# Fitting an antibody to the helices of a DUF503 protein

The surface this antibody covers consists mainly of two helical stretches and the loops beside them, with a mix of nonpolar, polar and charged side chains. It belongs to the target, a DUF503 domain-containing protein from Planctomycetota.

Target sequence: MNLEFYKSNDTVIGIVNIRLVIRSANTLKDKRRIIKSLKDRIKNNFNVSIAETGSLDHCQYSQIGIAMVGNDNRYVNSVLSNLINLIRCANSVELVDYKLEFV

Starting antibody Fv: VH: QVQLQQSGPRLVRPSQTLSLTCAISGDSVSSPFSLWSWIRQSPSRGLEWLGRTYRFLGPSNDYAVSVKSRITVNPDTSRNQFTLQLNSVTPEDTALYYCARLGEIGGVVTLAFFYWGQGTLVTVSS VL: QSALTQPASVSGSPGQSITISCTGTSSDVRSLNQLSWYQQHPDKAPKVLLYEVSKRPSGVSSRFSGSKSGNTASLTISGLQAEDQADYHCSSFGSGGKPVFGGGTKLTVL

Modelled complex:
């Protein structure tokens, strides 16, 4: 079995880093509740790994990392791009910027 | 190829419920990346977004604050359609009602309404 | 009041250029990065002319262009033609990711 074949030819990993503002949050507890709800809803409806990766102690800012494993760059890009554009429609958060890249 | 076909009564009495249906072809009401909206238009208010149903992040609905206490938007997967119910109507609810969906470019949702139903003029009067 | 303000009417002669403005009047729509423009002829549904301020869907003439500066977006129609006579609406996404529409502008071609 050729280990180099398994390393690079079939598996792709997409990563998106997202910065959010939570304008409705007045306390860190408010922000954490909103971010937890968002993370749980994404996990339950998309086959992705997700975590808050920055601004953990800020009451109105958050950085979210999302990773998706797949076998087709176009498909993974489509799912992650849709997720980003649909976050723009989310009620409780405002998208500041994002960076999508493949490993 | 996505087409939206509206149906429903055109005259509703005050205090009753306005009910409209939007039948979908070329897409599924349960599509995970499609957002299904109702929008109305009147001379005094212009275009006014009322609410939406979608399955992004699980089954969800959002409503405009102005109608939130009276509105329901429901998907119907078995008939591939979605409905508007607006309770306790007054003459100020007289308008041309549209169903609409956001568009997509290259399989990615865009934040503009590319698809519209034909419109239903609903008059609320005694 | 509308969170997006448009002039009630504009007019121009065939061959000229005209500009329709759309101004965000509340903090939740001031960025306008997701602003779209719709054309609506009588008795027809609105049709997308521009999205994301300046992007044209396939099939929309390059005579339609968009820009923004501060909290004001602009639709410019160059080489004005009779069929451009219509209502024009701007729209953006406001608080809670909810769509908002401007009041609309009636364009008269003289």

Every structure and binding outcome here comes from computation, not measurement. Residues are numbered sequentially along each chain, not by an antibody scheme. Each variant is made from and compared with the parent, the best design so far.

## The heavy-chain CDR1 loop and its neighbors

Heavy-chain Pro32 grazes target Leu86, heavy-chain Phe56 rests against it, and light-chain Lys98 has no lasting target contact. Is heavy-chain Pro32Asp + heavy-chain Phe56Leu + light-chain Lys98Arg likely to harm binding?

Result: No, it is predicted to be neutral, and the parent stays. Heavy-chain Leu56 meets target Asn45, Phe46 and Leu86, while the other new residues only brush the target. Heavy-chain Val109 loses target Leu86, so gains and losses may cancel.

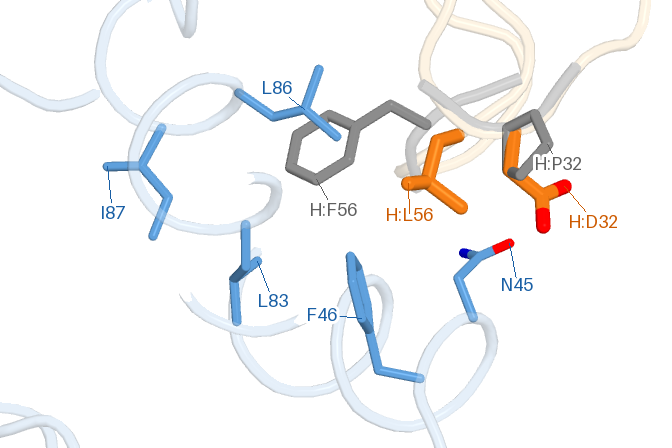
Heavy-chain Phe56Leu + Pro32Asp, with old side chains in gray, new ones in orange, and target residues including Asn45, Phe46 and Leu86 in blue. In every panel, a dashed line is a polar contact in that particular model; only those that persist from model to model count as bonds in the text.

Heavy-chain Leu35 lies against target Cys89, and heavy-chain Phe56 against target Leu86. Is binding up, down or flat after heavy-chain Leu35Met + Phe56Leu?

Result: Down, by prediction. Both new side chains reach target Leu86, but heavy-chain Phe33 and Val109 lose it. Since Phe56Leu also appears in the neutral variant, suspicion falls on the longer methionine, though it is not tested alone.

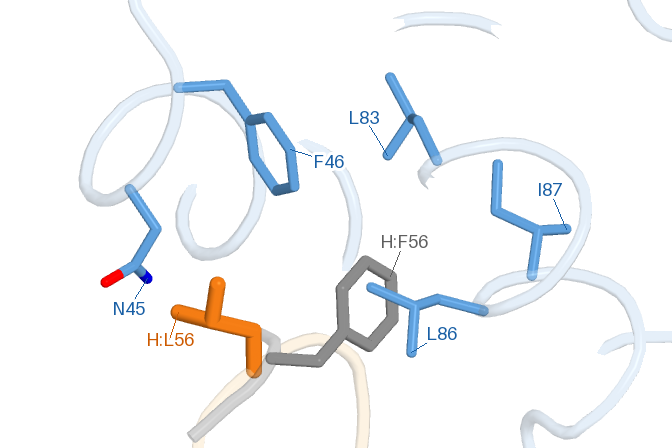
Heavy-chain Phe56Leu beside target Phe46, Leu83 and Leu86.

Heavy-chain Pro32 just reaches target Leu86, while heavy-chain Phe33 covers target Phe46, Asn82 and Leu86. Does the heavy-chain Pro32Ile + Phe33Leu variant bind more tightly than the parent?

Result: Yes, it is predicted to bind far more tightly, and it becomes the parent. Heavy-chain Ile32 meets target Asn45, and heavy-chain Leu33 keeps target Asn82. Heavy-chain Phe56 takes over target Ile42 from heavy-chain Leu57, heavy-chain Leu111 gains target Cys89, and heavy-chain Val109 loses target Leu86. Removing a rigid proline and a bulky ring may let the loops settle better, but the credit belongs to the pair.

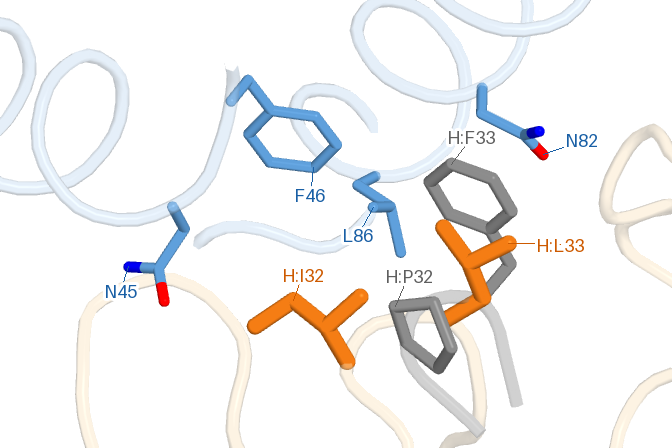
Heavy-chain Pro32Ile + Phe33Leu with target Asn45, Phe46, Asn82 and Leu86.

Heavy-chain Leu33 now leans on target Asn82, and light-chain Phe93 on target Cys89. Is heavy-chain Leu33Glu + light-chain Phe93Leu likely to harm binding?

Result: Yes, it is predicted to be harmful. The glutamate forms a hydrogen bond with target Asn82, but light-chain Leu93 shifts to target Arg88, and heavy-chain Leu111 loses target Cys89. The bond may not repay the cost of drawing a charge out of water and loosening the cover over the cysteine.

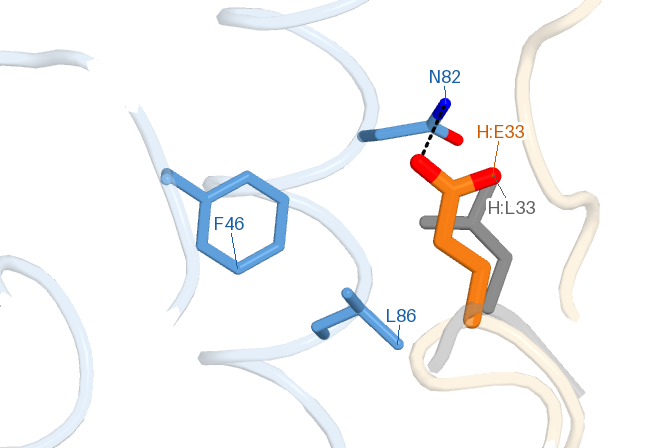
Heavy-chain Leu33Glu near target Phe46, Asn82 and Leu86.

## Along the target helix from Ser78 to Cys89

Heavy-chain Leu35 and Leu111, the latter in CDR3, both touch target Cys89, and Leu111 also meets target Arg88. Up, down or flat: where does binding go after heavy-chain Leu35Phe + Leu111Pro?

Result: Sharply down in the prediction. The phenylalanine reaches target Leu86 and Cys89, but the proline only skims the cysteine, and heavy-chain Leu33 trades target Asn82 for Leu86. Proline probably lacks leucine's reach and may also constrain the loop.

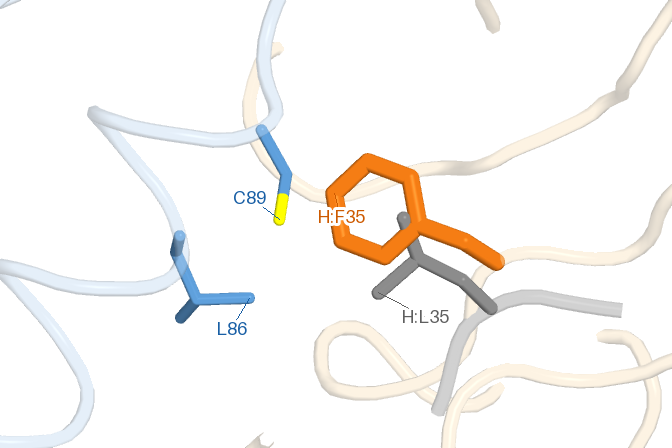
Heavy-chain Leu35Phe next to target Leu86 and Cys89.

Heavy-chain Ile32 touches target Asn45, heavy-chain Val108 nestles among target Ser78, Ser81 and Asn82, and light-chain Arg30 lies against target Glu94. Does heavy-chain Ile32Leu + heavy-chain Val108Leu + light-chain Arg30Lys bind more tightly than the parent?

Result: No, far less tightly, as modelled. Heavy-chain Leu32 adds target Phe46, but heavy-chain Leu108 keeps only target Ser78, and the lysine finds no stable partner. Each edit preserves chemical class, which suggests that side-chain shape matters at one or more of these sites.

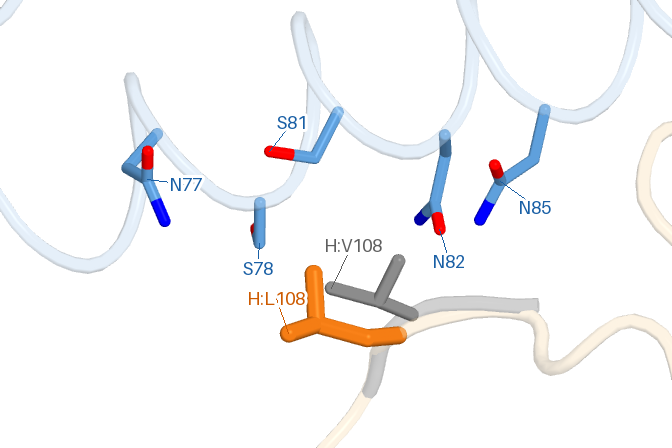
Heavy-chain Val108Leu with target Ser78, Ser81 and Asn82.

Heavy-chain Leu35 sits on target Cys89, while heavy-chain Arg55 in CDR2 brushes target Asn45. Is heavy-chain Leu35His + Arg55Tyr likely to harm binding?

Result: Yes, the predicted harm is large. The histidine still touches target Cys89, the tyrosine makes no lasting contact, and heavy-chain Leu57 loses its backbone hydrogen bond to target Arg41. That loss may contribute, as may placing a polar ring against a fairly nonpolar cysteine.

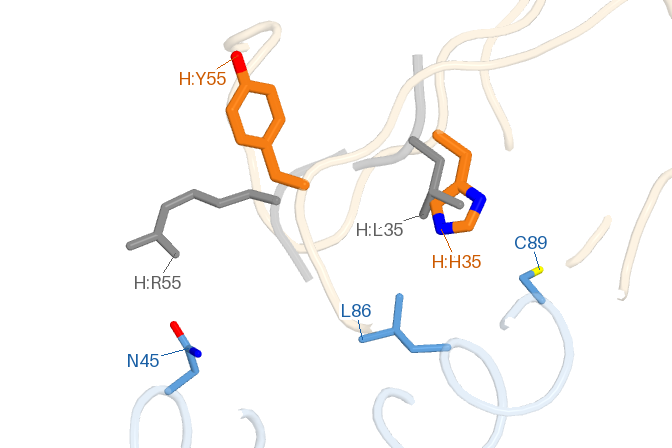
Heavy-chain Leu35His + Arg55Tyr with target Asn45, Leu86 and Cys89.

Heavy-chain Leu111 contacts target Arg88 and Cys89, whereas heavy-chain Ser31 and light-chain Pro57 have no regular target partners. Is binding up, down or flat after heavy-chain Ser31Asn + heavy-chain Leu111Pro + light-chain Pro57Ala?

Result: Predicted binding is far down. None of the new residues holds the target, heavy-chain Val108 loses target Asn82, and light-chain Phe93 loses target Cys89. Leu111Pro is the likeliest cause, being the only edit to a contacting residue.

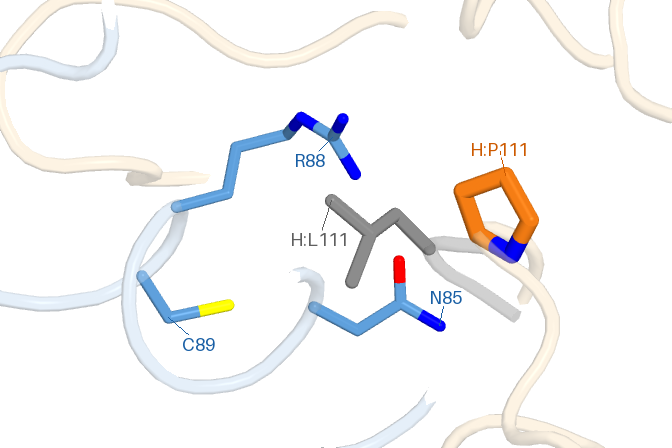
Heavy-chain Leu111Pro beside target Asn85, Arg88 and Cys89.

## Across the two helices

Heavy-chain Ile32 and Leu33 touch target Asn45 and Asn82 respectively, and heavy-chain Phe56 covers a nonpolar patch of target Ile42, Phe46, Leu83 and Leu86. Does heavy-chain Ile32Glu + Leu33Phe + Phe56Pro bind more tightly than the parent?

Result: No, it is expected to bind much less tightly. The glutamate makes only glancing contact, while the new phenylalanine spreads over target Phe46, Val79, Asn82 and Leu86. The proline gains a backbone hydrogen bond to target Asn45 but leaves target Ile42 and Leu83 to heavy-chain Leu57. Heavy-chain CDR3 loses side-chain contacts with target Asn82 and Cys89, suggesting that the local rearrangement disturbs the wider fit.

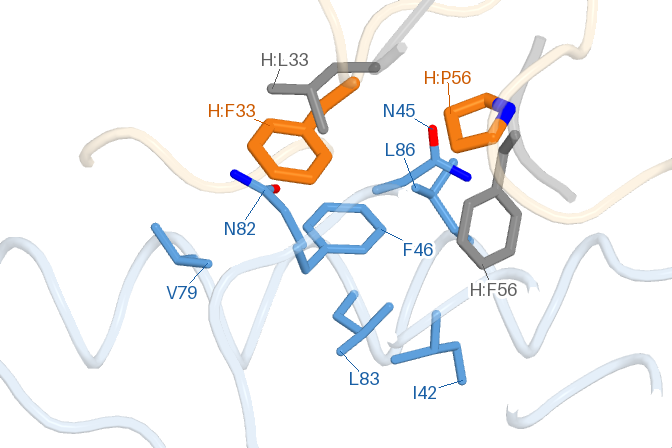
Heavy-chain Phe56Pro + Leu33Phe among target Ile42, Asn45, Phe46, Asn82 and Leu86.

Heavy-chain Leu33 meets target Asn82. Heavy-chain Leu57 touches target Leu38, Arg41 and Ala90, its backbone hydrogen-bonded to the arginine, and light-chain Gly96 skims target Cys89 through Asn91. Is heavy-chain Leu33Gly + heavy-chain Leu57Val + light-chain Gly96Ala likely to harm binding?

Result: Yes, it is predicted to be very harmful. The variant cannot be placed reliably on the target, so contacts offer no explanation. Shortening both leucines may remove too much nonpolar surface.

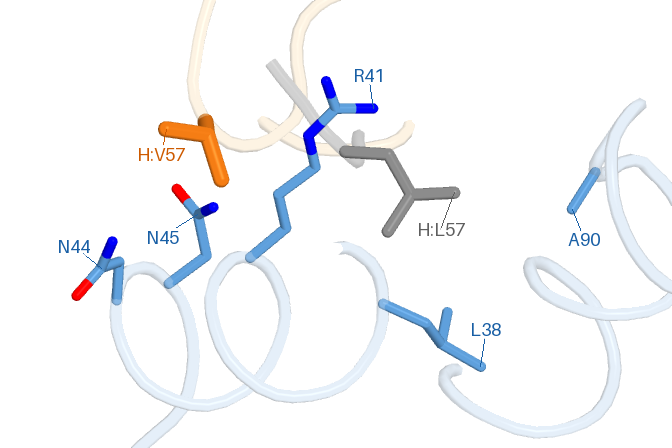
Heavy-chain Leu57Val, laid onto the parent's pose, near target Leu38, Arg41 and Ala90.

Heavy-chain Leu33 rests on target Asn82, while heavy-chain Ser31 and light-chain Val29 make no consistent target contact. Up, down or flat: how does binding move after heavy-chain Ser31Lys + heavy-chain Leu33Phe + light-chain Val29Leu?

Result: Steeply down, as computed. The restored ring regains target Phe46 and Leu86, but target Ile42 passes from heavy-chain Phe56 back to heavy-chain Leu57. Heavy-chain Val108 also loses target Asn82, and light-chain Phe93 loses target Cys89. The ring may make its contacts at the other loops' expense.

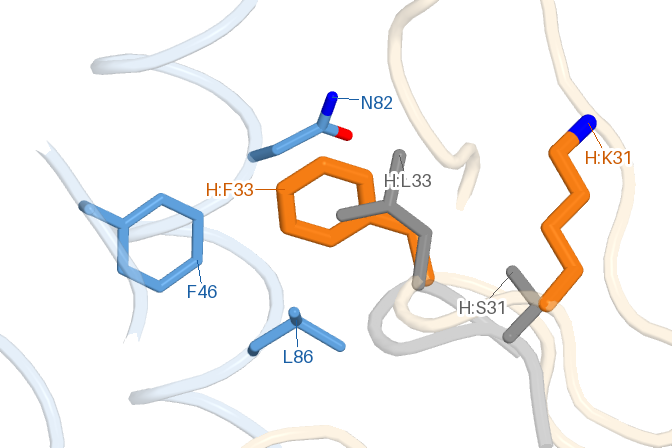
Heavy-chain Leu33Phe + Ser31Lys with target Phe46, Asn82 and Leu86.

## Target Arg88 and the Asn45 side

Heavy-chain Arg55 grazes target Asn45, and heavy-chain Leu111 lies across target Arg88 and Cys89. Does heavy-chain Arg55Lys + Leu111Val bind more tightly than the parent?

Result: No, predicted binding is far weaker. The lysine has no stable contact, and the valine only brushes target Asn85 and Arg88. Like proline, valine seems too short for this position, although the lysine may share the blame.

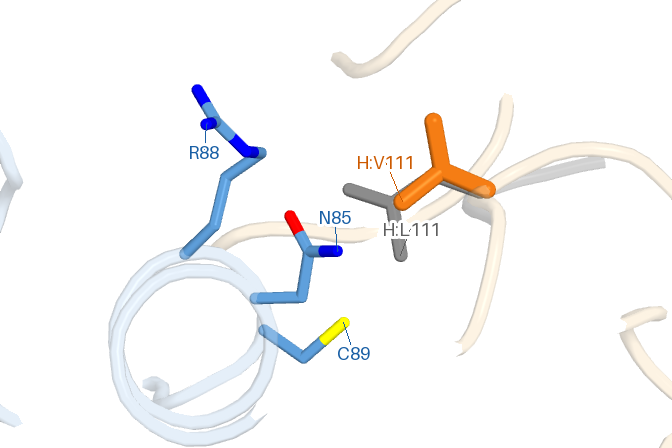
Heavy-chain Leu111Val near target Asn85, Arg88 and Cys89.

Heavy-chain Ile32 touches target Asn45. Light-chain Gln34 in CDR1 meets target Arg88, and light-chain Gly97 in CDR3 just reaches target Arg88, Cys89 and Ala90. Is heavy-chain Ile32Met + light-chain Gln34Phe + light-chain Gly97Trp likely to harm binding?

Result: No, it is predicted to be beneficial, and this variant becomes the parent. The methionine keeps target Asn45, both new rings lie against target Arg88, and the tryptophan also covers target Cys89. Heavy-chain Tyr54 gains target Ala90 and hydrogen bonds to target Asn91. Some contacts lapse, including that of heavy-chain Leu111 with target Arg88. Aromatic faces suit arginine's flat, charged group, which may explain the gain, but no edit is isolated.

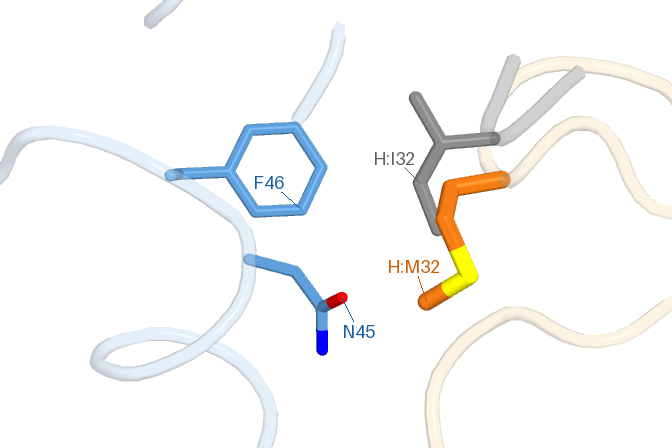
Heavy-chain Ile32Met beside target Asn45 and Phe46.

In this parent, heavy-chain Leu33 touches target Phe46 and Asn82, light-chain Arg30 skims target Val96, and light-chain Phe34 rests on target Arg88. Is binding up, down or flat after heavy-chain Leu33Phe + light-chain Arg30Gly + light-chain Phe34Glu?

Result: Down, by a large predicted margin. The glutamate forms a salt bridge with target Arg88, but heavy-chain Phe33 keeps only target Phe46, and the glycine has no lasting contact. Charges give up favorable interactions with water in order to pair, so the bridge may not offset the lost packing.

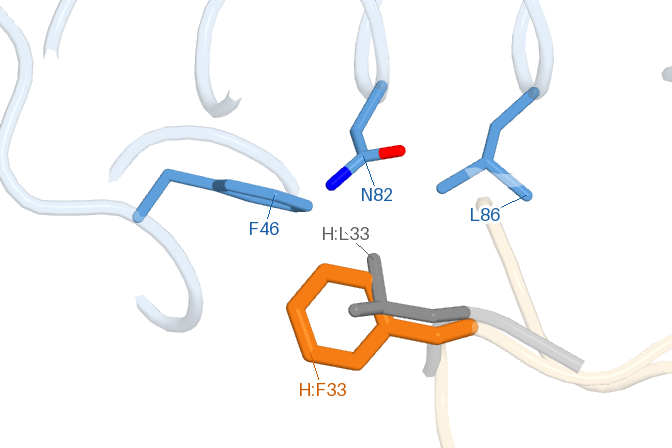
Heavy-chain Leu33Phe with target Phe46, Asn82 and Leu86.

Heavy-chain Leu33 still meets target Phe46 and Asn82, and light-chain Phe34 target Arg88. Does heavy-chain Leu33Glu + light-chain Phe34Gln bind more tightly than the parent?

Result: No, less tightly by prediction. The glutamate hydrogen-bonds to target Asn82 while lying against nonpolar target Phe46 and Leu86, and heavy-chain Gly107 loses its backbone bond to that asparagine. The glutamine only grazes target Arg88. A poorly placed charge and the missing ring could both contribute.

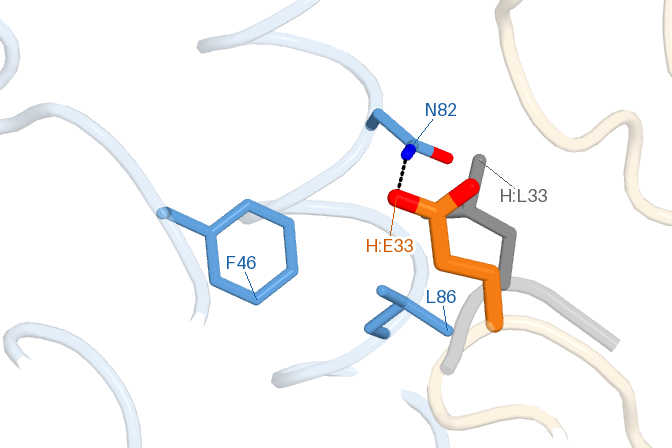
Heavy-chain Leu33Glu among target Phe46, Asn82 and Leu86.

## The whole interface

The best design carries heavy-chain Pro32Met + Phe33Leu and light-chain Gln34Phe + Gly97Trp. It is predicted to bind far better than the start, with a confidently modelled interface.

Final sequence: VH: QVQLQQSGPRLVRPSQTLSLTCAISGDSVSSMLSLWSWIRQSPSRGLEWLGRTYRFLGPSNDYAVSVKSRITVNPDTSRNQFTLQLNSVTPEDTALYYCARLGEIGGVVTLAFFYWGQGTLVTVSS VL: QSALTQPASVSGSPGQSITISCTGTSSDVRSLNFLSWYQQHPDKAPKVLLYEVSKRPSGVSSRFSGSKSGNTASLTISGLQAEDQADYHCSSFGSGWKPVFGGGTKLTVL

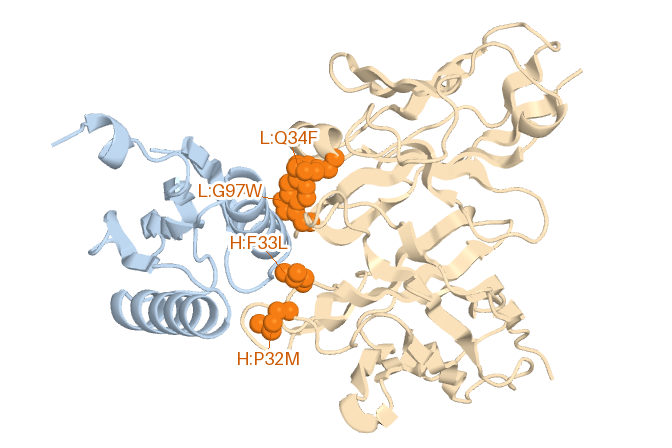
The final complex, with the target pale blue, the binder pale orange, and side chains that differ from the start as orange spheres.

The predictions favor nonpolar packing framed by hydrogen bonds. Heavy-chain Phe56 covers target Ile42, Phe46, Leu83, Leu86 and Ile87, while heavy-chain Leu57 lies along target Leu38, Arg41 and Ile42. The backbone of heavy-chain Gly107 and Val109 bonds to target Asn82, with Val109 also reaching target Asn85. Heavy-chain Arg52 bonds to the backbone of target Cys89, and heavy-chain Tyr54, Asn61 and Asp62 to target Asn91.

Around that core, the favored heavy chain has methionine or isoleucine at 32, leucine at 33, 35 and 111, and valine at 108. The favored light chain offers aromatic rings at 34 and 97 to target Arg88. Because the edits come in groups, these preferences remain inferences. With that caution, the predictions argue against heavy-chain phenylalanine, glutamate or glycine at 33, replacing heavy-chain Leu35, shortening heavy-chain Leu57 or Leu111, proline at heavy-chain 56, and giving up good packing for a new hydrogen bond or salt bridge.